# Shaping a minibinder against ribosomal protein uS17

The target is uS17, a protein of the small ribosomal subunit. Its site is a surface of strands and neighbouring loops, where hydrophobic side chains lie among charged ones.

Target sequence: METKKQTKKTEAAPKNERSIGIDVPFPQKSCTEEKCPFHGNLKVHGRIFVGTVIKDVFHKTVTIEFARQFYVPKYERYEKRRTRIKAHIPACLDVAKGDMLKIAETRPLSKTKNFVAVEVMKE

The starting design, a helical minibinder of 81 residues: GEREMREYARVMKRFLRRNHMYTYFLILLQYLSEREIVRRVMRYAGMSAEEFERRSRSPEFRERMRRFFIRLIREAMERAQ

Modelled complex:
Amino acid sequence: METKKQTKKTEAAPKNERSIGIDVPFPQKSCTEEKCPFHGNLKVHGRIFVGTVIKDVFHKTVTIEFARQFYVPKYERYEKRRTRIKAHIPACLDVAKGDMLKIAETRPLSKTKNFVAVEVMKE
Amino acid sequence: GEREMREYARVMKRFLRRNHMYTYFLILLQYLSEREIVRRVMRYAGMSAEEFERRSRSPEFRERMRRFFIRLIREAMERAQ
């Protein structure tokens, strides 16, 4: 009768659903990408934005756009401002043109890219 | 009343945190006051704060509210255009 007992670590990261420091759901897909805030070692910090993806994904990069109005006391009126931000797309998120995408600030990933996608907000 | 609005806000925020949706509230605050956000949630949910909290554990209710918040954000962003 063989009683070989293998010690199985029941807490061995079976789902790897750790917090990334912001309040977003963990993606259902997994990936092995280093530049993934969920599965790799990319840290997120600072500002979070939501915008509409205005261009298709190209080389794991998207551009989001959002607009808002803010009051300018000097001129006693509201001014419309549009912001376009380039963000990295980790492989575990499926992003398409027209999606609402939540992005979070990271270390510089390229000259013009220091944000990463953290949630695709689909109805 | 004011008391009911405060209670609803508290229950709503707890629900959002439990479901990793608190950033939806923060984004909405860029477009709407907290009072307006709570009023819209109360109107859509159509239930008391107590019932909202009881239903908050239902996956179907969570998905329904998630879709509502995303729609509300999309509408607010479109109005700002």

All structures here are predictions, and each verdict on binding is computed from the modelled interface rather than measured. Every mutant is built from the best design so far, called the reference, and compared with it. Mutations are always in the binder, and target residues are identified as such.

## The binder's C-terminal end and helix faces

The mutation p.Gln81Glu is predicted to be tolerated, with no clear gain or loss. At the binder's tip, Gln81 only grazes target Lys80. Glu81 makes a backbone hydrogen bond to that lysine, rests against target Ala67 and forms a salt bridge with target Arg82. These contacts may be worth little at a mobile chain end, and the starting design remains the reference.

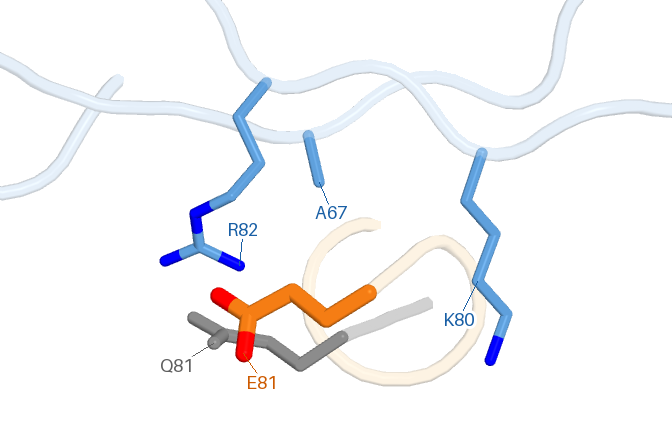
The site of p.Gln81Glu, with the old side chain in gray, the new one in orange, and target Ala67, Lys80 and Arg82 in blue. Only one of the repeated predictions is pictured each time, with dashes for its possible hydrogen bonds; the discussion ignores those that don't recur across predictions.

Together, p.Ala9Leu and p.Ile27Val perform about as well as the reference in silico. Position 9, in helix 1, has no lasting contact with the target as either residue. In helix 2, the smaller Val27 keeps the contact that isoleucine makes with target Val50, while binder Thr23 gains a hydrogen bond to the backbone of target Asp23. Neither mutation is kept.

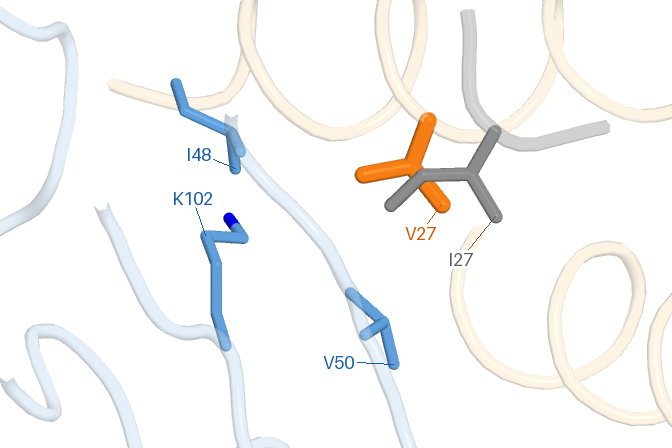
A view of p.Ile27Val with target Ile48, Val50 and Lys102.

With p.Ile70Phe, predicted binding is essentially unchanged. Ile70, in helix 5, lies against target Met100, Met121 and Glu123, and phenylalanine reaches target Lys122 as well. The surface seems to accommodate a larger hydrophobic group without rewarding it, so isoleucine stays.

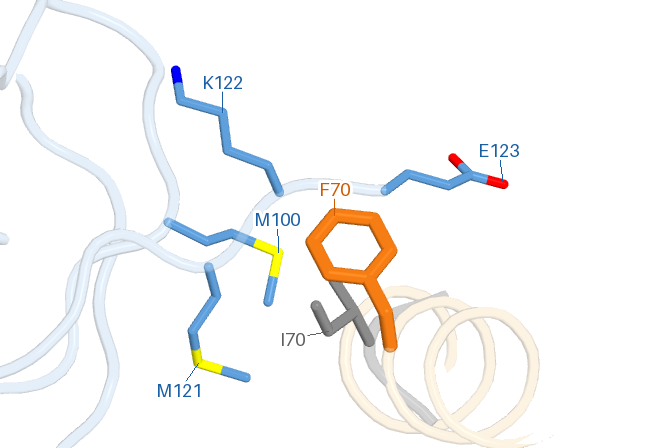
The mutation p.Ile70Phe beside target Met100, Met121, Lys122 and Glu123.

The p.Tyr31Phe mutant is on a par with the reference in silico. Removing the hydroxyl ends a marginal contact between this helix 2 residue and target Ala67. Elsewhere, binder Ala80 gains a backbone hydrogen bond to target Lys80, while binder Tyr22 and Thr23 lose packing against target Asp23, and Thr23 also against target Lys102. The mutation is not retained.

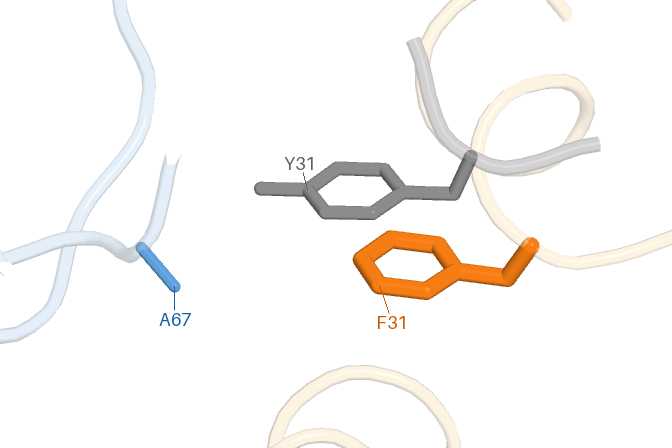
The mutation p.Tyr31Phe with target Ala67.

## The patch around target Asp23 and Lys102

Combining p.His20Ser and p.Tyr24Arg gives a better predicted binder. In the loop before helix 2, Ser20 keeps the histidine's packing against target Val24 and Pro25 but gives up its contacts with target Asp23. On helix 2, Tyr24 lies against target Lys102, Glu119 and Met121, hydrogen bonding to the glutamate. Arg24 keeps the methionine contact and forms a salt bridge with the glutamate, though it brings positive charge near the lysine.

Binder Thr23 and Gln30 also gain hydrogen bonds to the backbone of target Asp23 and Ile48, respectively. The benefit cannot be assigned to either mutation alone, and both enter the new reference.

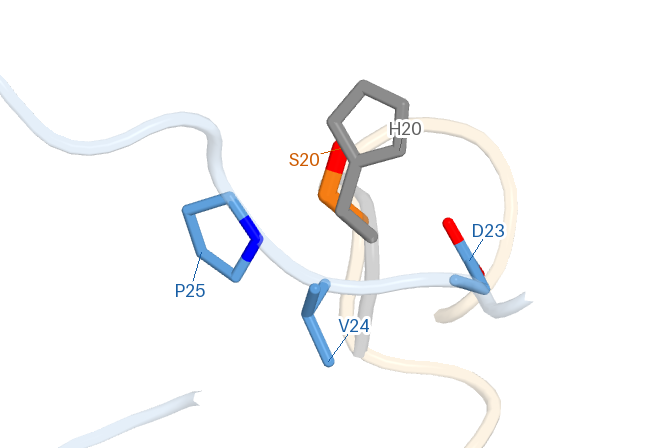
A view of p.His20Ser with target Asp23, Val24 and Pro25.

The mutation p.Thr23Arg is predicted to be severely damaging. Thr23, early in helix 2, nestles against target Asp23 and Lys102, hydrogen bonding to the aspartate's backbone and to the lysine. The mutant cannot be placed reliably on the target, so its contacts are unknown. A long, positive side chain plausibly crowds this spot and repels the lysine. Threonine stays.

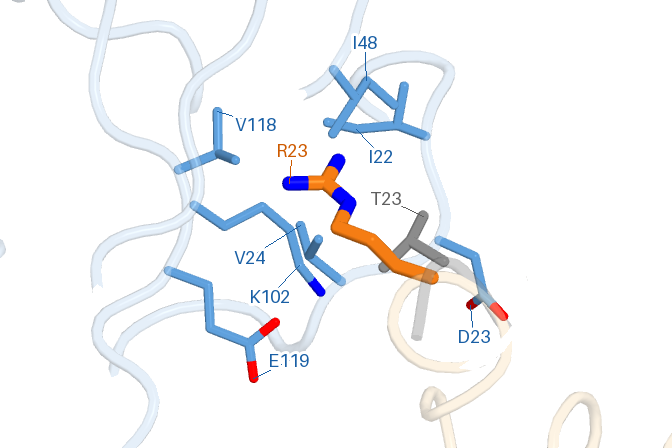
The p.Thr23Arg mutant laid onto the reference pose, with target residues including Asp23, Lys102 and Glu119.

A mutant carrying p.Ser20Tyr and p.Arg24Met underperforms in silico. Tyr20 touches target Val24 and Pro25, as serine does. Met24 retains the contact with target Met121 and removes the like charge near target Lys102, but forfeits the salt bridge to target Glu119. That loss is a possible cause, although the bulkier residue at position 20 may contribute. Both mutations are dropped.

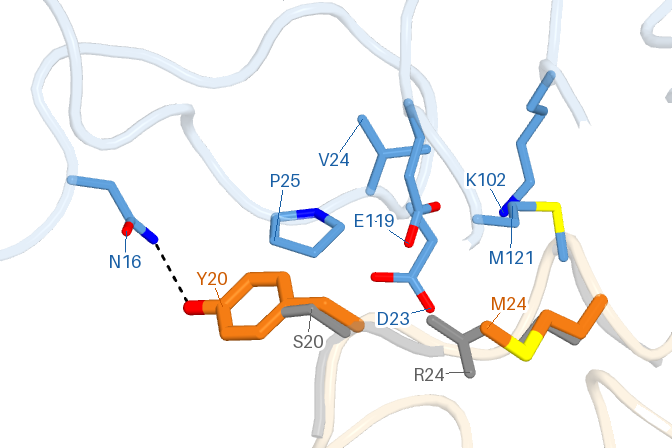
The mutations p.Ser20Tyr and p.Arg24Met, with target residues including Val24, Pro25, Lys102, Glu119 and Met121.

Introducing p.Thr23Tyr produces a far poorer predicted binder. Threonine's hydrogen bonds to target Asp23 and Lys102 give way to a complex with no dependable arrangement. Since neutral tyrosine fares as badly as arginine, charge alone is an unlikely explanation, and both may simply fit poorly where threonine sits. The reference is unchanged.

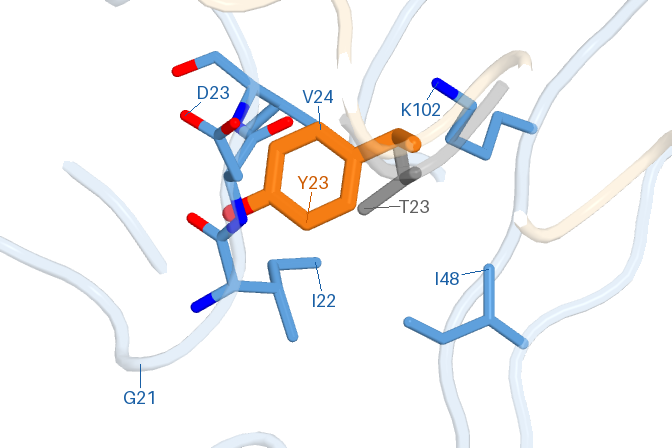
The p.Thr23Tyr mutant laid onto the reference pose, with target residues including Ile22, Asp23, Ile48 and Lys102.

## The flanks of the interface

The p.Gln30Lys mutant underperforms the reference in silico. From helix 2, both glutamine and lysine donate a hydrogen bond to the backbone of target Ile48, so the contacts do not explain the difference. A charged group may cost more to draw out of water than a neutral amide does. Gln30 is retained.

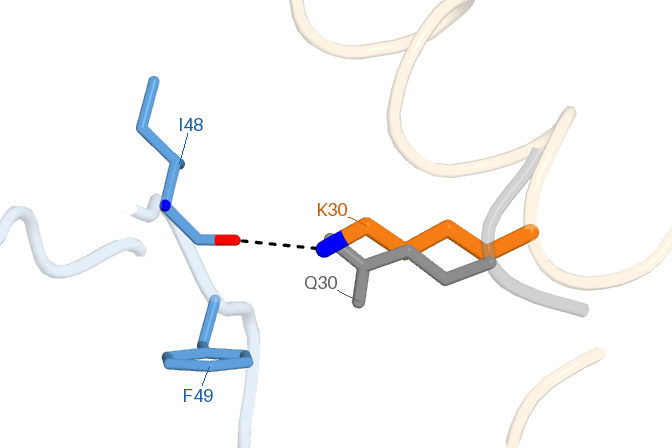
The mutation p.Gln30Lys beside target Ile48 and Phe49.

In helix 1, p.Leu16Val is predicted to be damaging. Either residue only brushes target Asp23, but contacts disappear elsewhere: binder Ser20 leaves target Pro25, and binder Gln30 and Arg66 lose their hydrogen bonds to the backbone of target Ile48 and Lys122, respectively. Valine is shorter and less suited to helices, so it may disturb the packing that positions these residues. Leucine stays.

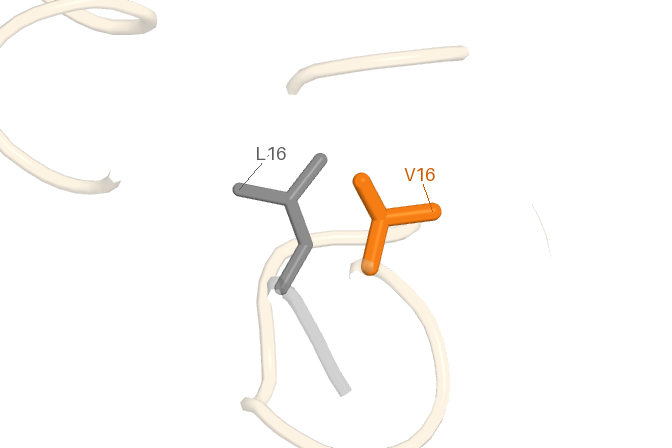
A close-up of p.Leu16Val, with no target residue near enough to be drawn.

Applied to the current reference, p.Gln81Glu is neutral in silico. Both residues make a backbone hydrogen bond to target Lys80, and glutamate again adds a salt bridge to target Arg82. The same ion pair brings no clear predicted benefit in either background, so the mutation is left out.

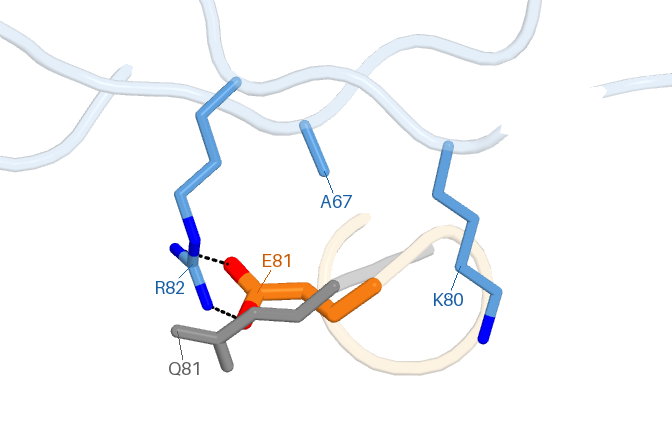
The mutation p.Gln81Glu with target Ala67, Lys80 and Arg82.

## The target's C-terminal end and strand surface

The mutation p.Ile70Tyr yields a poorer predicted binder. In this reference, Ile70 contacts target Met121, Lys122 and Glu123, and tyrosine adds target Met100. Because phenylalanine is tolerated in the starting design, the ring is a less likely culprit than the hydroxyl, which may be partly buried without a partner. Isoleucine is kept.

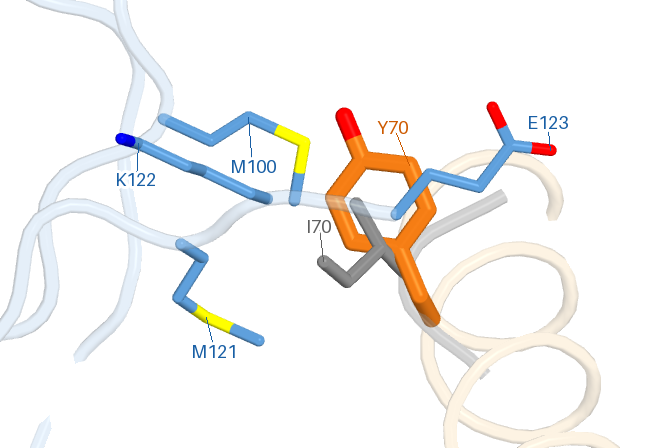
A view of p.Ile70Tyr with target Met100, Met121, Lys122 and Glu123.

The p.Arg74Phe mutant underperforms by a wide margin in silico. Arg74, in helix 5, lies against target Met100 and Glu123 and forms a salt bridge with the latter. Phenylalanine offers hydrophobic surface but no charge, and the prediction finds no trustworthy placement for the mutant. Losing the ion pair, adding a rigid ring, or both may be responsible. Arginine stays.

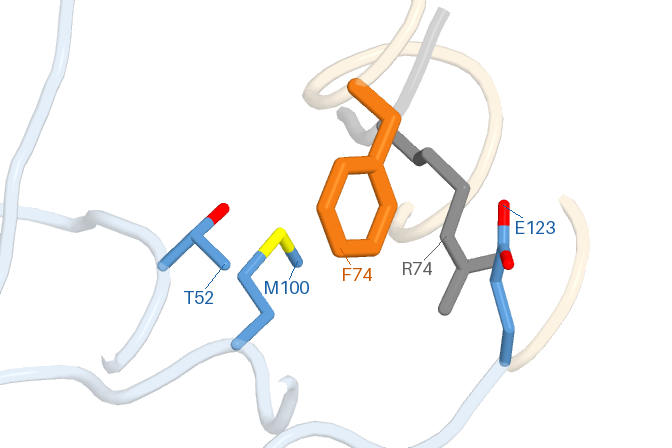
The mutation p.Arg74Phe near target Thr52, Met100 and Glu123.

In helix 2, p.Leu26Glu is predicted to be advantageous. Leu26 has no persistent target contact, and Glu26 only skims target Ile48, so direct contacts do not account for the gain. A polar residue may suit this position better, or its negative charge may complement the basic target from a distance. This mutant becomes the reference.

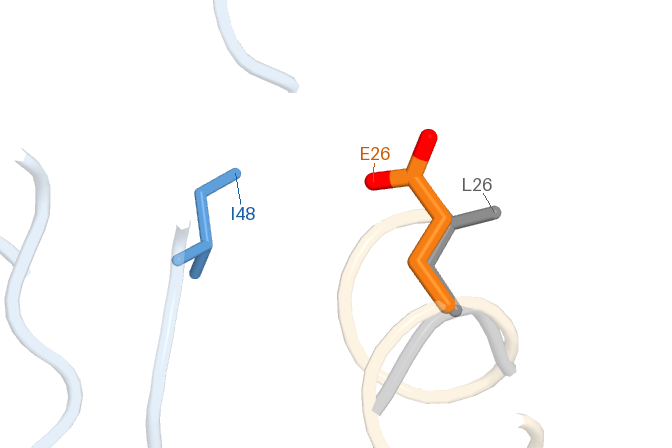
The mutation p.Leu26Glu with target Ile48.

Pairing p.Ile70Leu with p.Arg74Phe makes a much poorer predicted binder. In the reference, Ile70 rests on target Met121 and Glu123, while Arg74 touches target Met100 and pairs with target Glu123. The mutant has no reliable binding mode. Since p.Arg74Phe alone has a similar effect, it probably suffices to explain the result, and leucine cannot be judged. Neither is carried forward.

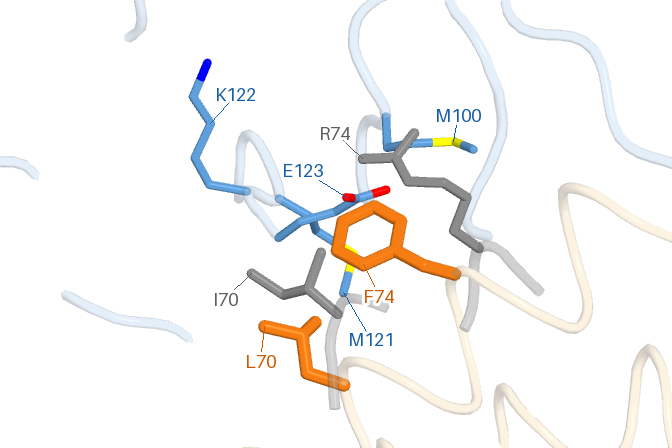
The mutations p.Ile70Leu and p.Arg74Phe with target Met100, Met121, Lys122 and Glu123.

## The first turn of helix 2

The p.Arg24Asp mutant greatly outperforms the reference in silico. Arg24 pairs with target Glu119 while sitting near the positive target Lys102. Asp24 reverses the arrangement, forming a salt bridge with the lysine and lying near the negative glutamate. Its contact with target Met121 is lost, and binder Ile73 gains one with target Val50.

Each residue thus has both an attractive and a repulsive neighbour, which suggests that the lysine is the more valuable partner, or that a short side chain lets the helices settle better. Asp24 is carried forward in the new reference.

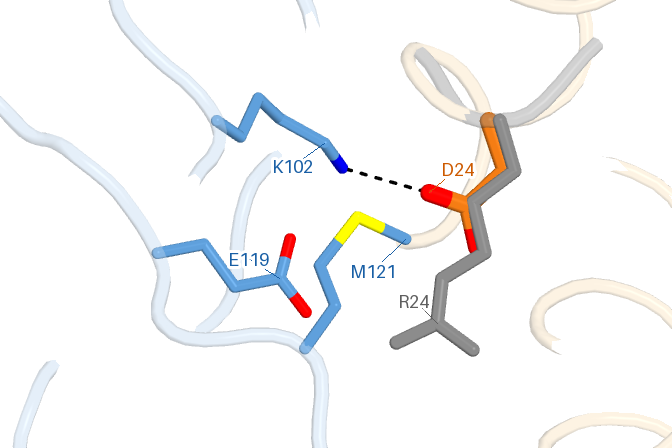
A view of p.Arg24Asp with target Lys102, Glu119 and Met121.

The mutation p.Thr23Gly is predicted to be highly damaging. Thr23 now fits against target Ile22, Asp23, Val24 and Lys102 with its hydrogen bonds intact, whereas glycine holds no stable contact. Binder Tyr22 loses its backbone hydrogen bond to target Asp23, and binder Ser20 shifts from target Val24 and Pro25 to that aspartate. A new contact between binder Arg71 and target Glu123 does not compensate. With both larger and smaller residues disfavored, threonine's particular shape and hydroxyl appear to matter, and it stays.

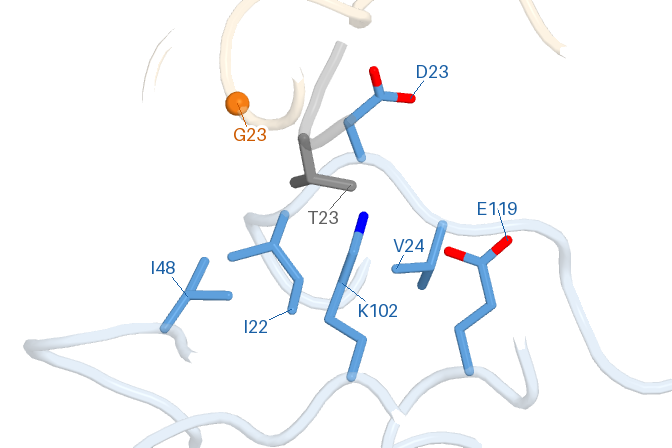
The mutation p.Thr23Gly, with target residues including Ile22, Asp23, Val24 and Lys102.

## The interface as a whole

The best design overall carries p.His20Ser, p.Tyr24Asp and p.Leu26Glu relative to the start, and it is a far better predicted binder.

Final sequence: GEREMREYARVMKRFLRRNSMYTDFEILLQYLSEREIVRRVMRYAGMSAEEFERRSRSPEFRERMRRFFIRLIREAMERAQ

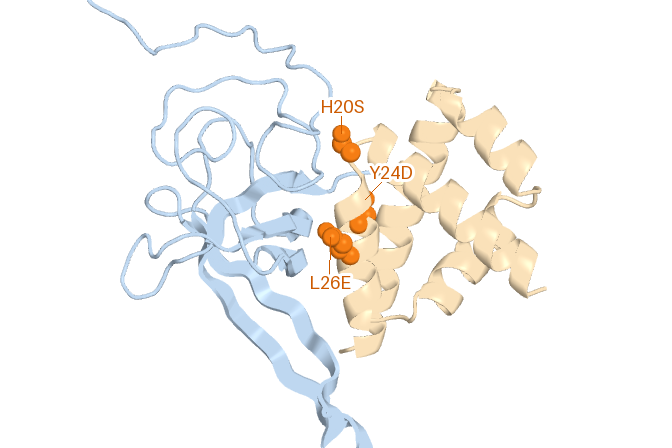
The whole final complex, with the target in pale blue, the binder in pale orange, and side chains that differ from the start as orange spheres.

The predictions favor a binder anchored at the start of helix 2. There, Thr23 fits between target Asp23 and Lys102, a short acidic residue at position 24 pairs with the lysine, and Met21 and Tyr22 make backbone hydrogen bonds to the aspartate. Nearby, they prefer glutamate to leucine at position 26 and glutamine to lysine at position 30. Serine is compatible with position 20, though its own contribution is never isolated.

Across the strands, hydrophobic Ile27, Ile73 and Met77 cover target Val50 in the model. At the target's C-terminal end, the predictions favor a nonpolar residue at position 70 against target Met121 and arginine at position 74 opposite target Glu123, with Arg66 bonding to the backbone of target Lys122.

They argue most strongly against bulky residues or glycine at position 23 and phenylalanine at position 74, and also against tyrosine at position 70 and valine at the supporting position 16. An extra salt bridge at the binder's tip earns no clear predicted gain, so charge appears better spent opposite target Lys102.